A binder for this site on the DUF47 domain-containing protein from a Bacteroidales bacterium faced a mixed chemical problem. The target's helices presented aromatic and aliphatic side chains among glutamates and lysines, so a partner had to cover nonpolar surface while accommodating the charges beside it.

The target sequence: MTKDSILKVFTPKYHALFPVFEKSADNLKSAGLKLKILMNTTNQGEKEAIITELGKLEAKGDKIAGEIYLILDKLLIIPFDREDINRLVNRINELLHQITEIGKMTGMVKSPGIIPVYQELAEIISLSADEVASILLSLKDINNTKKKITETCRSISRLEKQAEEIFYEGVNGLFASAKGDIIHLSLRKKTIEIFLECIAQIREISESVRTIVIKAS

The starting design, a 64-residue minibinder: MTSREAYRLRQPLKREVFRLIDALIEVIARSDGGDEAVVDEAGAILRALNRAIRARRRRVRRLS

Folding the sequences together gives this model.
């Protein structure tokens, strides 16, 4: 029996962390996609089904985050700053909560139409979720993926700038089209605020990742 | 100019946009339906919002 075979059998629980990062990545991609589909859906029954699915992805995210915290707490030695990983995991889970809250807000009133600014911002969030998922999958081989991760962070910055432009180009029409309905005005303000909070959270995730890359040599 | 500095400079304009949105909601909340003065005030706020957006576009071009 070779040393390498023995080490593989007794490899620290650190390697168990990366399958859970894969679950987190898949869960976040699914939530981003569901939000995008929701903003393109006019059928009320289909909307309600997607909102329910978002709630399930949110709950799964809570379980995945808890699993990661437990693994980190039991590891004696890891190649990452524990606080940086905890922060990243917490921010991803908060993003899942924010995505779900957008879904719930849009389900509070029956609307006959598609809201273009929501549609466009949801696309940005879905694309950004894909970029964050790529980062999570790259962490297991961080020494060979630092440049890829840095380029992904630049892509996220470009997506954030696009989201800001989408907001300013769409905000006037968003509120003008409510035609003086105070309930719709109030819900649209809150909903667009949460969309912007998602974009800000994605920026914060990117900044947390940059810190992880810098510290990992 | 760094990306972080540019981001901070854009926040005051975003706050002004939300102040105008709040003003619009308040004007409409006062409405008793069909008040011409309220309709005119709401229109003025929407035009002010559009002006702020246009000013932001010019400012962003200079900073980028």
């Amino acid at each position: 029996m070779t040393k390498d075979s023995i080490l593989k059998v007794f490899t620290p629980k650190y390697h168990a962390l990366f399958p859970v990062f894969e679950k987190s990545a898949d869960n976040l991609k699914s939530a981003g996609l569901k939000l995008k589909i929701l903003m393109n859906t006019t059928n009320q029954g289909e909307k309600e089904a997607i909102i329910t699915e978002l709630g399930k992805l949110e709950a799964k995210g809570d379980k995945i985050a808890g699993e990661i915290y437990l693994i980190l707490d039991k590891l004696l030695i890891i190649p990452f700053d524990r606080e940086d990983i905890n922060r990243l995991v917490n921010r991803i889970n908060e993003l899942l909560h924010q995505i779900t809250e957008i879904g719930k807000m849009t389900g509070m009133v029956k609307s006959p139409g598609i809201i273009p600014v929501y549609q466009e911002l949801a696309e940005i969030i879905s694309l950004s979720a894909d970029e964050v998922a790529s980062i999570l999958l790259s962490l297991k081989d961080i020494n060979n993926t630092k440049k890829k991760i840095t380029e992904t962070c630049r892509s996220i910055s470009r997506l954030e700038k696009q989201a800001e432009e989408i907001f300013y180009e769409g905000v006037n029409g968003l509120f003008a089209s409510a035609k003086g309905d105070i309930i719709h005005l109030s819900l649209r303000k809150k909903t667009i605020e949460i969309f912007l909070e998602c974009i800000a959270q994605i920026r914060e995730i990117s900044e947390s990742v940059r810190t992880i890359v810098i510290k990992a040599s | 100019m760094t990306s972080r500095e540019a981001y901070r400079l854009r926040q005051p304009l975003k706050r002004e946009v939300f102040r105008l949105i709040d003003a619009l909601i308040e004007v409409i909340a006062r409405s008793d339906g069909g008040d011409e003065a309220v309709v005119d005030e709401a229109g003025a706020i929407l035009r002010a919002l559009n002006r702020a957006i246009r000013a932001r576009r010019r400012r962003v071009r200079r900073l980028s």

The binder met the site with two helices. Each round mutated the best design so far, called the reference. All structures and binding changes were computed predictions, and none was measured at the bench.

## Round 1: K14Y/L46S

Binder K14, in helix 1, made a backbone hydrogen bond to target Y168. L46, in helix 2, made one to target N172 and rested against A176. Carrying K14Y/L46S, the binder formed a weaker predicted interaction than the reference. It could not be placed reliably, so no contacts explained the loss, and neither mutation could be blamed alone.

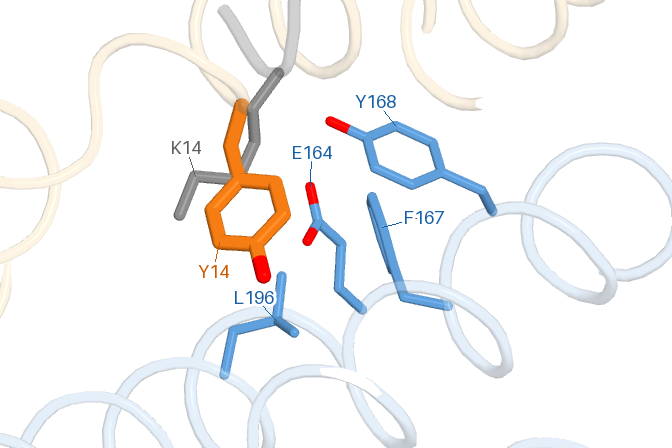
K14Y near target E164, F167, Y168 and L196, with the old side chain gray, the new one orange and target residues blue. Throughout, dashed lines are the polar contacts of just the one model drawn; the text counts only contacts that most of the models share.

## Round 2: Y7D/R10N/L46W

In helix 1, Y7 lay against target R203 and R10 formed a salt bridge with target E164; in helix 2, L46 touched target N172 and A176. When we introduced Y7D/R10N/L46W, what we saw was looser predicted binding.

W46 spread over target N172, F175 and A176, but N10 only grazed the target and D7 sat near the like charge of target E160. Binder R56 also lost its bridge to E164. Poorer electrostatics may have outweighed any benefit from the ring.

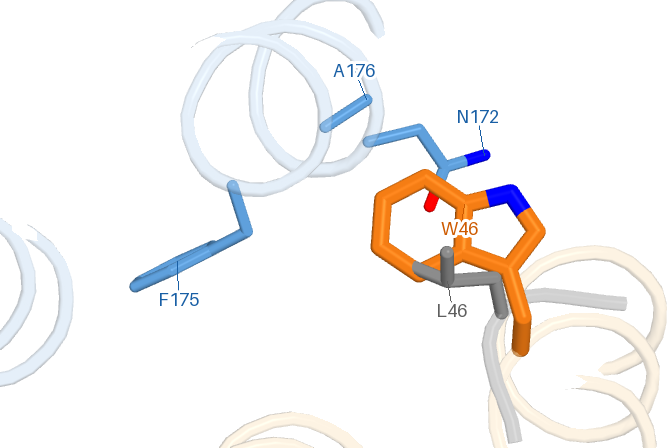
L46W beside target N172, F175 and A176.

## Round 3: K14L/R56L

Here K14L/R56L was examined. Binder K14 had its backbone bond to target Y168, while R56, in helix 2, leaned on that tyrosine and paired with target E164 and E165. Predicted binding was greatly diminished, and no dependable arrangement emerged. Removing a positive charge from beside the glutamates was a plausible cause, though this round did not separate the mutations.

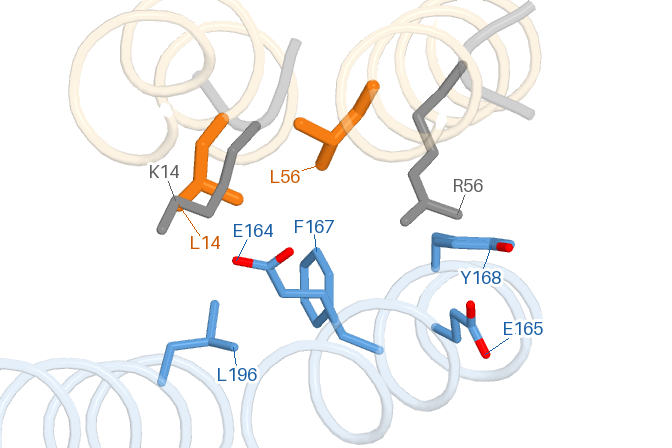
K14L/R56L with target E164, E165, F167, Y168 and L196.

## Round 4: R4D/V17I/F18L

In helix 1, R4 had no lasting contact, V17 touched target F167, Y168 and V171, and F18 nestled among target F167, K189, I192, E193 and L196. According to the prediction, R4D/V17I/F18L made the binder worse at holding the target. Its placement was uncertain, leaving disturbed nonpolar packing as only a possible reason. The starting design remained the reference.

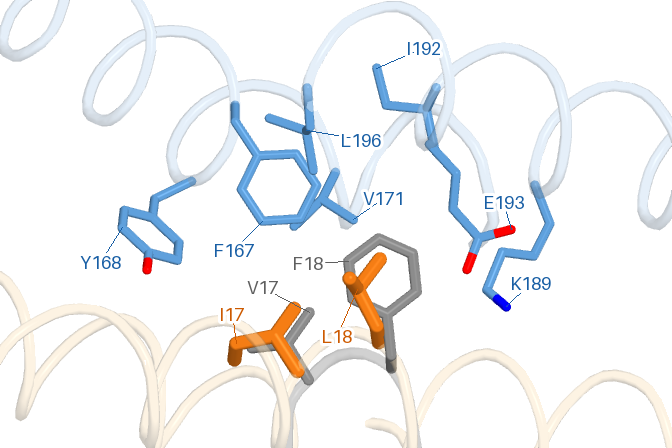
V17I/F18L among target F167, Y168, V171, K189, I192, E193 and L196.

## Round 5: K14L

K14L alone replaced the binder lysine that had a backbone bond to target Y168. With this mutation, the modelled interaction was stronger than that of the reference, and K14L was carried forward.

L14 settled against target F167, whose ring probably suited a compact nonpolar neighbor better than a charged one. The comparison also implicated R56L in the large loss of round 3.

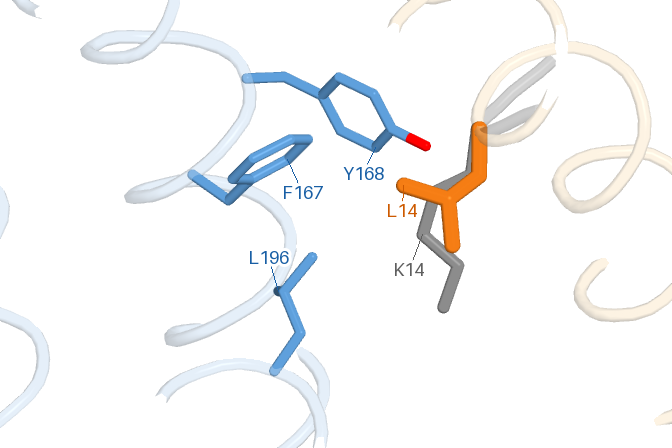
K14L beside target F167, Y168 and L196.

## Round 6: Q11R/I21T

In helix 1, Q11 made no regular contact, whereas I21 pressed against target F175 and K189. On introducing Q11R/I21T, we saw much looser computed binding. No trustworthy complex was obtained, and either the added charge or the smaller, more polar threonine could have been responsible.

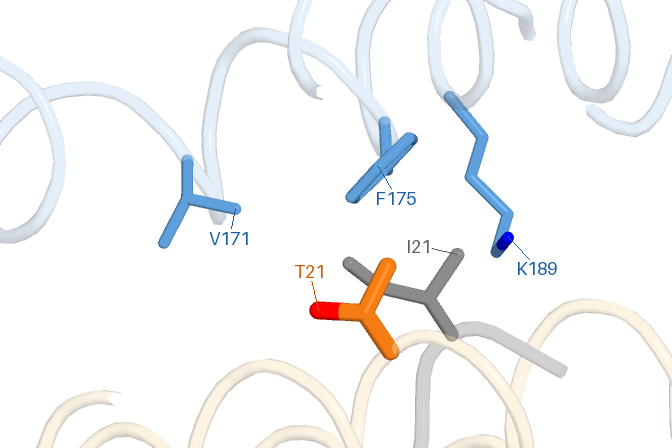
I21T near target V171, F175 and K189.

## Round 7: V17I/F18L

This round examined V17I/F18L with binder R4 intact. In the reference, V17 touched target F167, and F18 lay among target F167, K189, I192, E193 and L196. Expected binding was sharply diminished, with no reliable geometry to inspect.

Both mutations preserved nonpolar character, which suggested that shape mattered. Leucine lacks the broad face of phenylalanine, and isoleucine needs more room than valine, but their separate effects remained unknown.

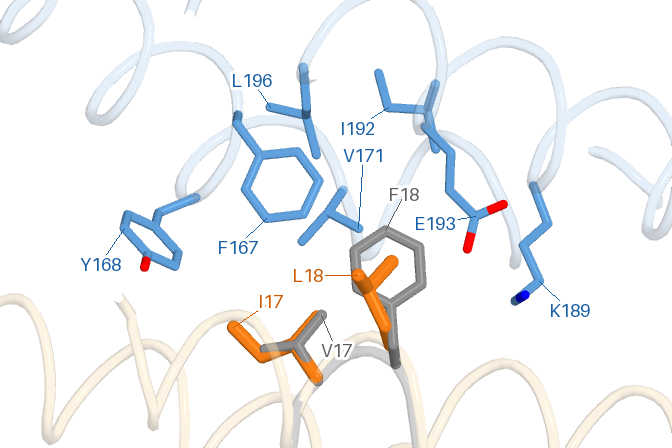
V17I/F18L with target F167, Y168, V171, K189, I192, E193 and L196.

## Round 8: S3E/I21T/I28L

Along helix 1, S3 had no consistent partner, I21 met target F175 and K189, and I28 met target G180, I182 and L185. By the prediction, S3E/I21T/I28L left the binder far worse at holding the target, and its position was unresolved. I21T, shared with round 6, became a suspect, although reshaping residue 28 might also have hurt.

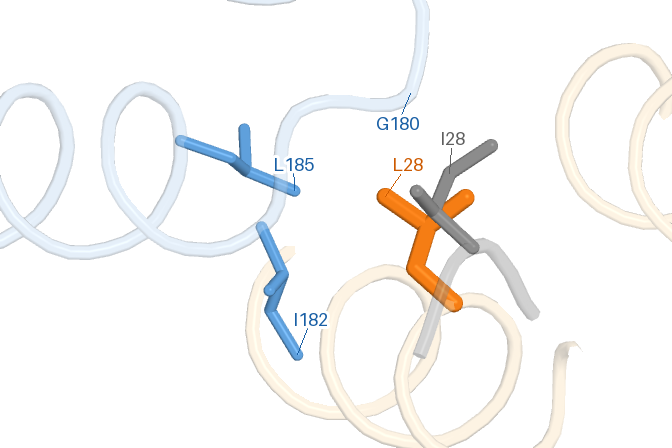
I28L beside target G180, I182 and L185.

## Round 9: I21T

I21T by itself altered the binder side chain lying against target F175 and K189. Carrying it, the binder formed a far weaker predicted interaction than the reference.

No clear binding mode remained, but this mutation was sufficient for a large loss. Threonine is branched like isoleucine, yet shorter and bearing a hydroxyl. It probably gave poorer cover to the ring of F175 and the hydrocarbon stem of K189.

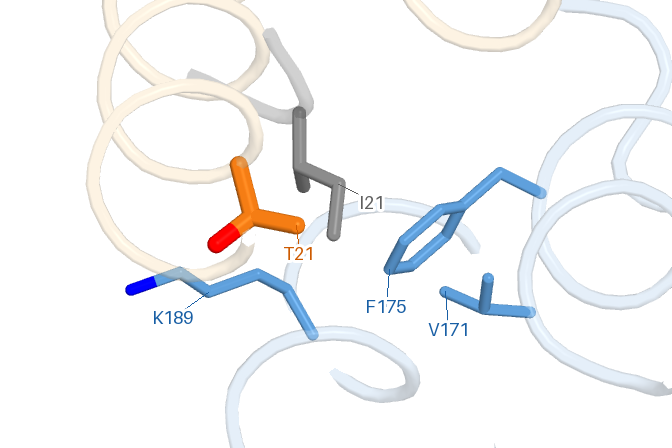
I21T with target V171, F175 and K189.

## Round 10: L24A/L46R

L24, in helix 1, only brushed target F175 and L185, while L46, in helix 2, contacted target N172 and A176. When L24A/L46R was introduced, modelled binding became much looser. The new contacts could not be assigned. Alanine may have removed supporting bulk, or arginine may have brought charge onto a largely nonpolar patch.

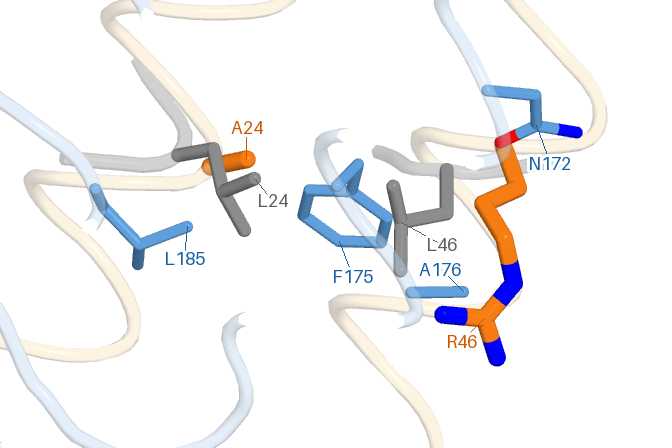
L24A/L46R near target N172, F175, A176 and L185.

## Round 11: S3E/L13Y/L49I

Here S3E/L13Y/L49I was examined. In helix 1, S3 lacked a steady contact and L13 rested on target Y168; in helix 2, L49 rested on target N172. Predicted binding was enhanced, and all three mutations joined K14L in the reference.

The new residues made only glancing contacts: E3 with target S157 and K161, Y13 with Y168, and I49 with V171 and N172. Elsewhere, binder L14 gained a backbone hydrogen bond to target Y168, while binder N50 and R56 settled against target N172 and E164, respectively. Attraction to K161 or a subtle reseating of the helices may have helped, but no single mutation could take the credit.

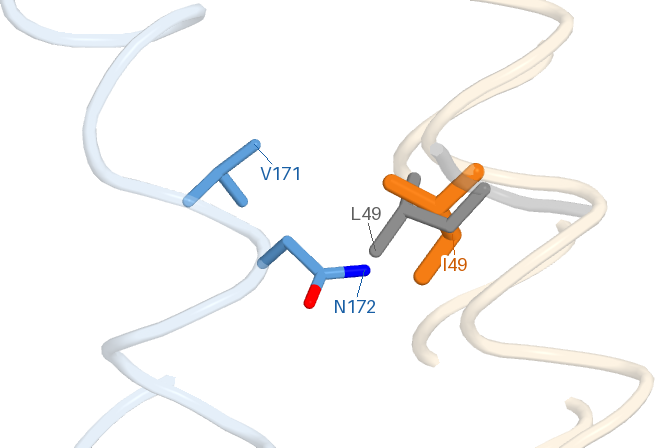
L49I beside target V171 and N172.

## Round 12: I21T

I21T was applied to the updated reference, where binder I21 still touched target F175 and K189. According to the prediction, it made the binder far worse at holding the target. Again no credible placement emerged, suggesting that the gains elsewhere could not replace nonpolar contact at this position.

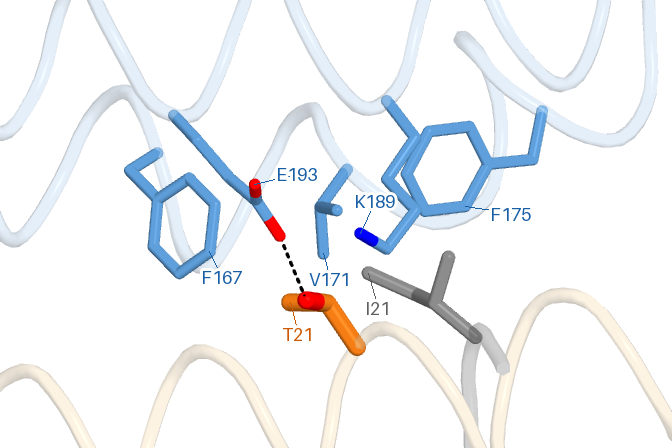
I21T among target F167, V171, F175, K189 and E193.

## Round 13: R4A/L46F

In this reference, binder R4 formed a salt bridge with target E207, and L46 retained its contacts with target N172 and A176. Carrying R4A/L46F, the binder formed a stronger computed interaction, and both mutations were kept.

A4 gave up the salt bridge. F46 preserved the backbone bond to N172 and lay across N172, F175 and A176, although binder V17 and I53 lost touch with target V171, and N50 lost its packing against N172. Broader coverage by the ring was the likely benefit, but it was not isolated from R4A. Tryptophan had reached the same patch in round 2, where the accompanying mutations may have masked its effect.

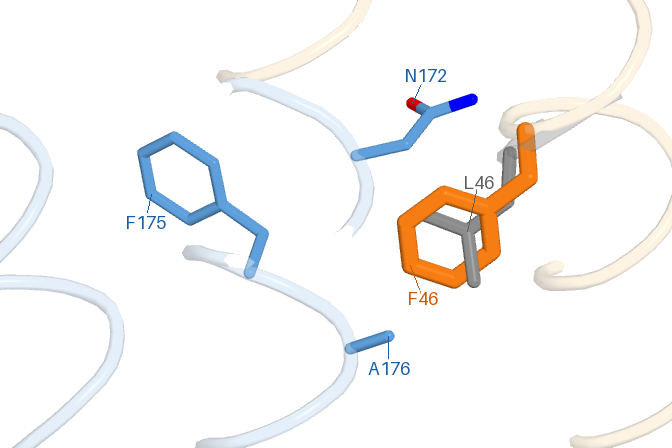
L46F with target N172, F175 and A176.

## Round 14: F46I

F46I replaced the helix 2 ring that covered target N172, F175 and A176. Once we introduced it, we saw far looser predicted binding.

I46 made no persistent contact, and binder I49 came away from N172. Since leucine had reached the target from here, nonpolar character alone seemed insufficient. Isoleucine, branching next to the backbone, probably presented its bulk in a less useful direction.

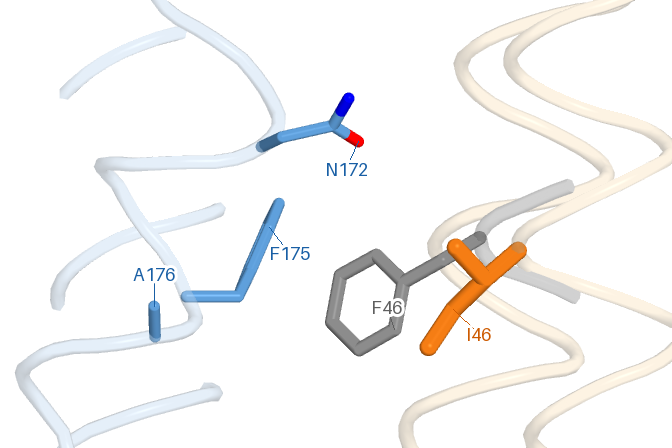
F46I beside target N172, F175 and A176.

## Round 15: L24A/D32N/G34E

Here L24A/D32N/G34E was examined. Binder L24 lightly touched target F175 and L185, while D32 and G34, in the binder's loop, had no stable target contacts. Modelled binding was greatly diminished.

None of the new residues engaged the target steadily. Binder F18 lost contact with target K189, and F46 lost both its packing and its backbone bond with N172. L24 may have braced the interface, consistent with round 10, but L24A was never tested alone.

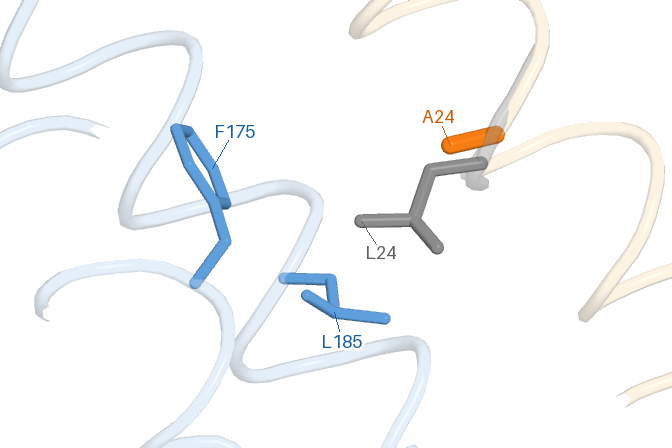
L24A near target F175 and L185.

## What the target wanted

The best design came from round 13 and carried S3E/R4A/L13Y/K14L/L46F/L49I. Its predicted binding was far better than that of the start, and its interface was modelled with confidence.

The final sequence: MTEAEAYRLRQPYLREVFRLIDALIEVIARSDGGDEAVVDEAGAIFRAINRAIRARRRRVRRLS

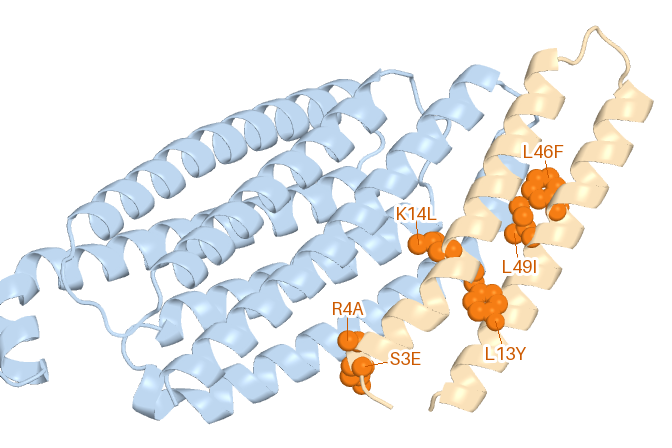
The final complex, with the target pale blue, the binder pale orange and side chains that differ from the start as orange spheres.

The predictions favored a nonpolar stripe along binder helix 1: leucine at 14 against target F167 and L196, valine at 17 and phenylalanine at 18 around F167, and isoleucine at 21 against F175 and K189. Binder I25, I28 and A29 continued the stripe toward target I182, though their individual importance was untested. On helix 2, phenylalanine was favored at 46, over target N172, F175 and A176.

Complementary charges bordered this core in the favored design. Binder E3 paired with target K161, R10 with E164, D22 with K189, and R56 with E164 and E165.

The predictions argued most directly against threonine at 21, isoleucine at 46 and the V17I/F18L pair, and by comparison against leucine at 56. More tentatively, they discouraged shrinking binder L24 or placing an acid near target E160. Overall, they favored closely fitting nonpolar side chains at the center, with opposite charges meeting at the rim.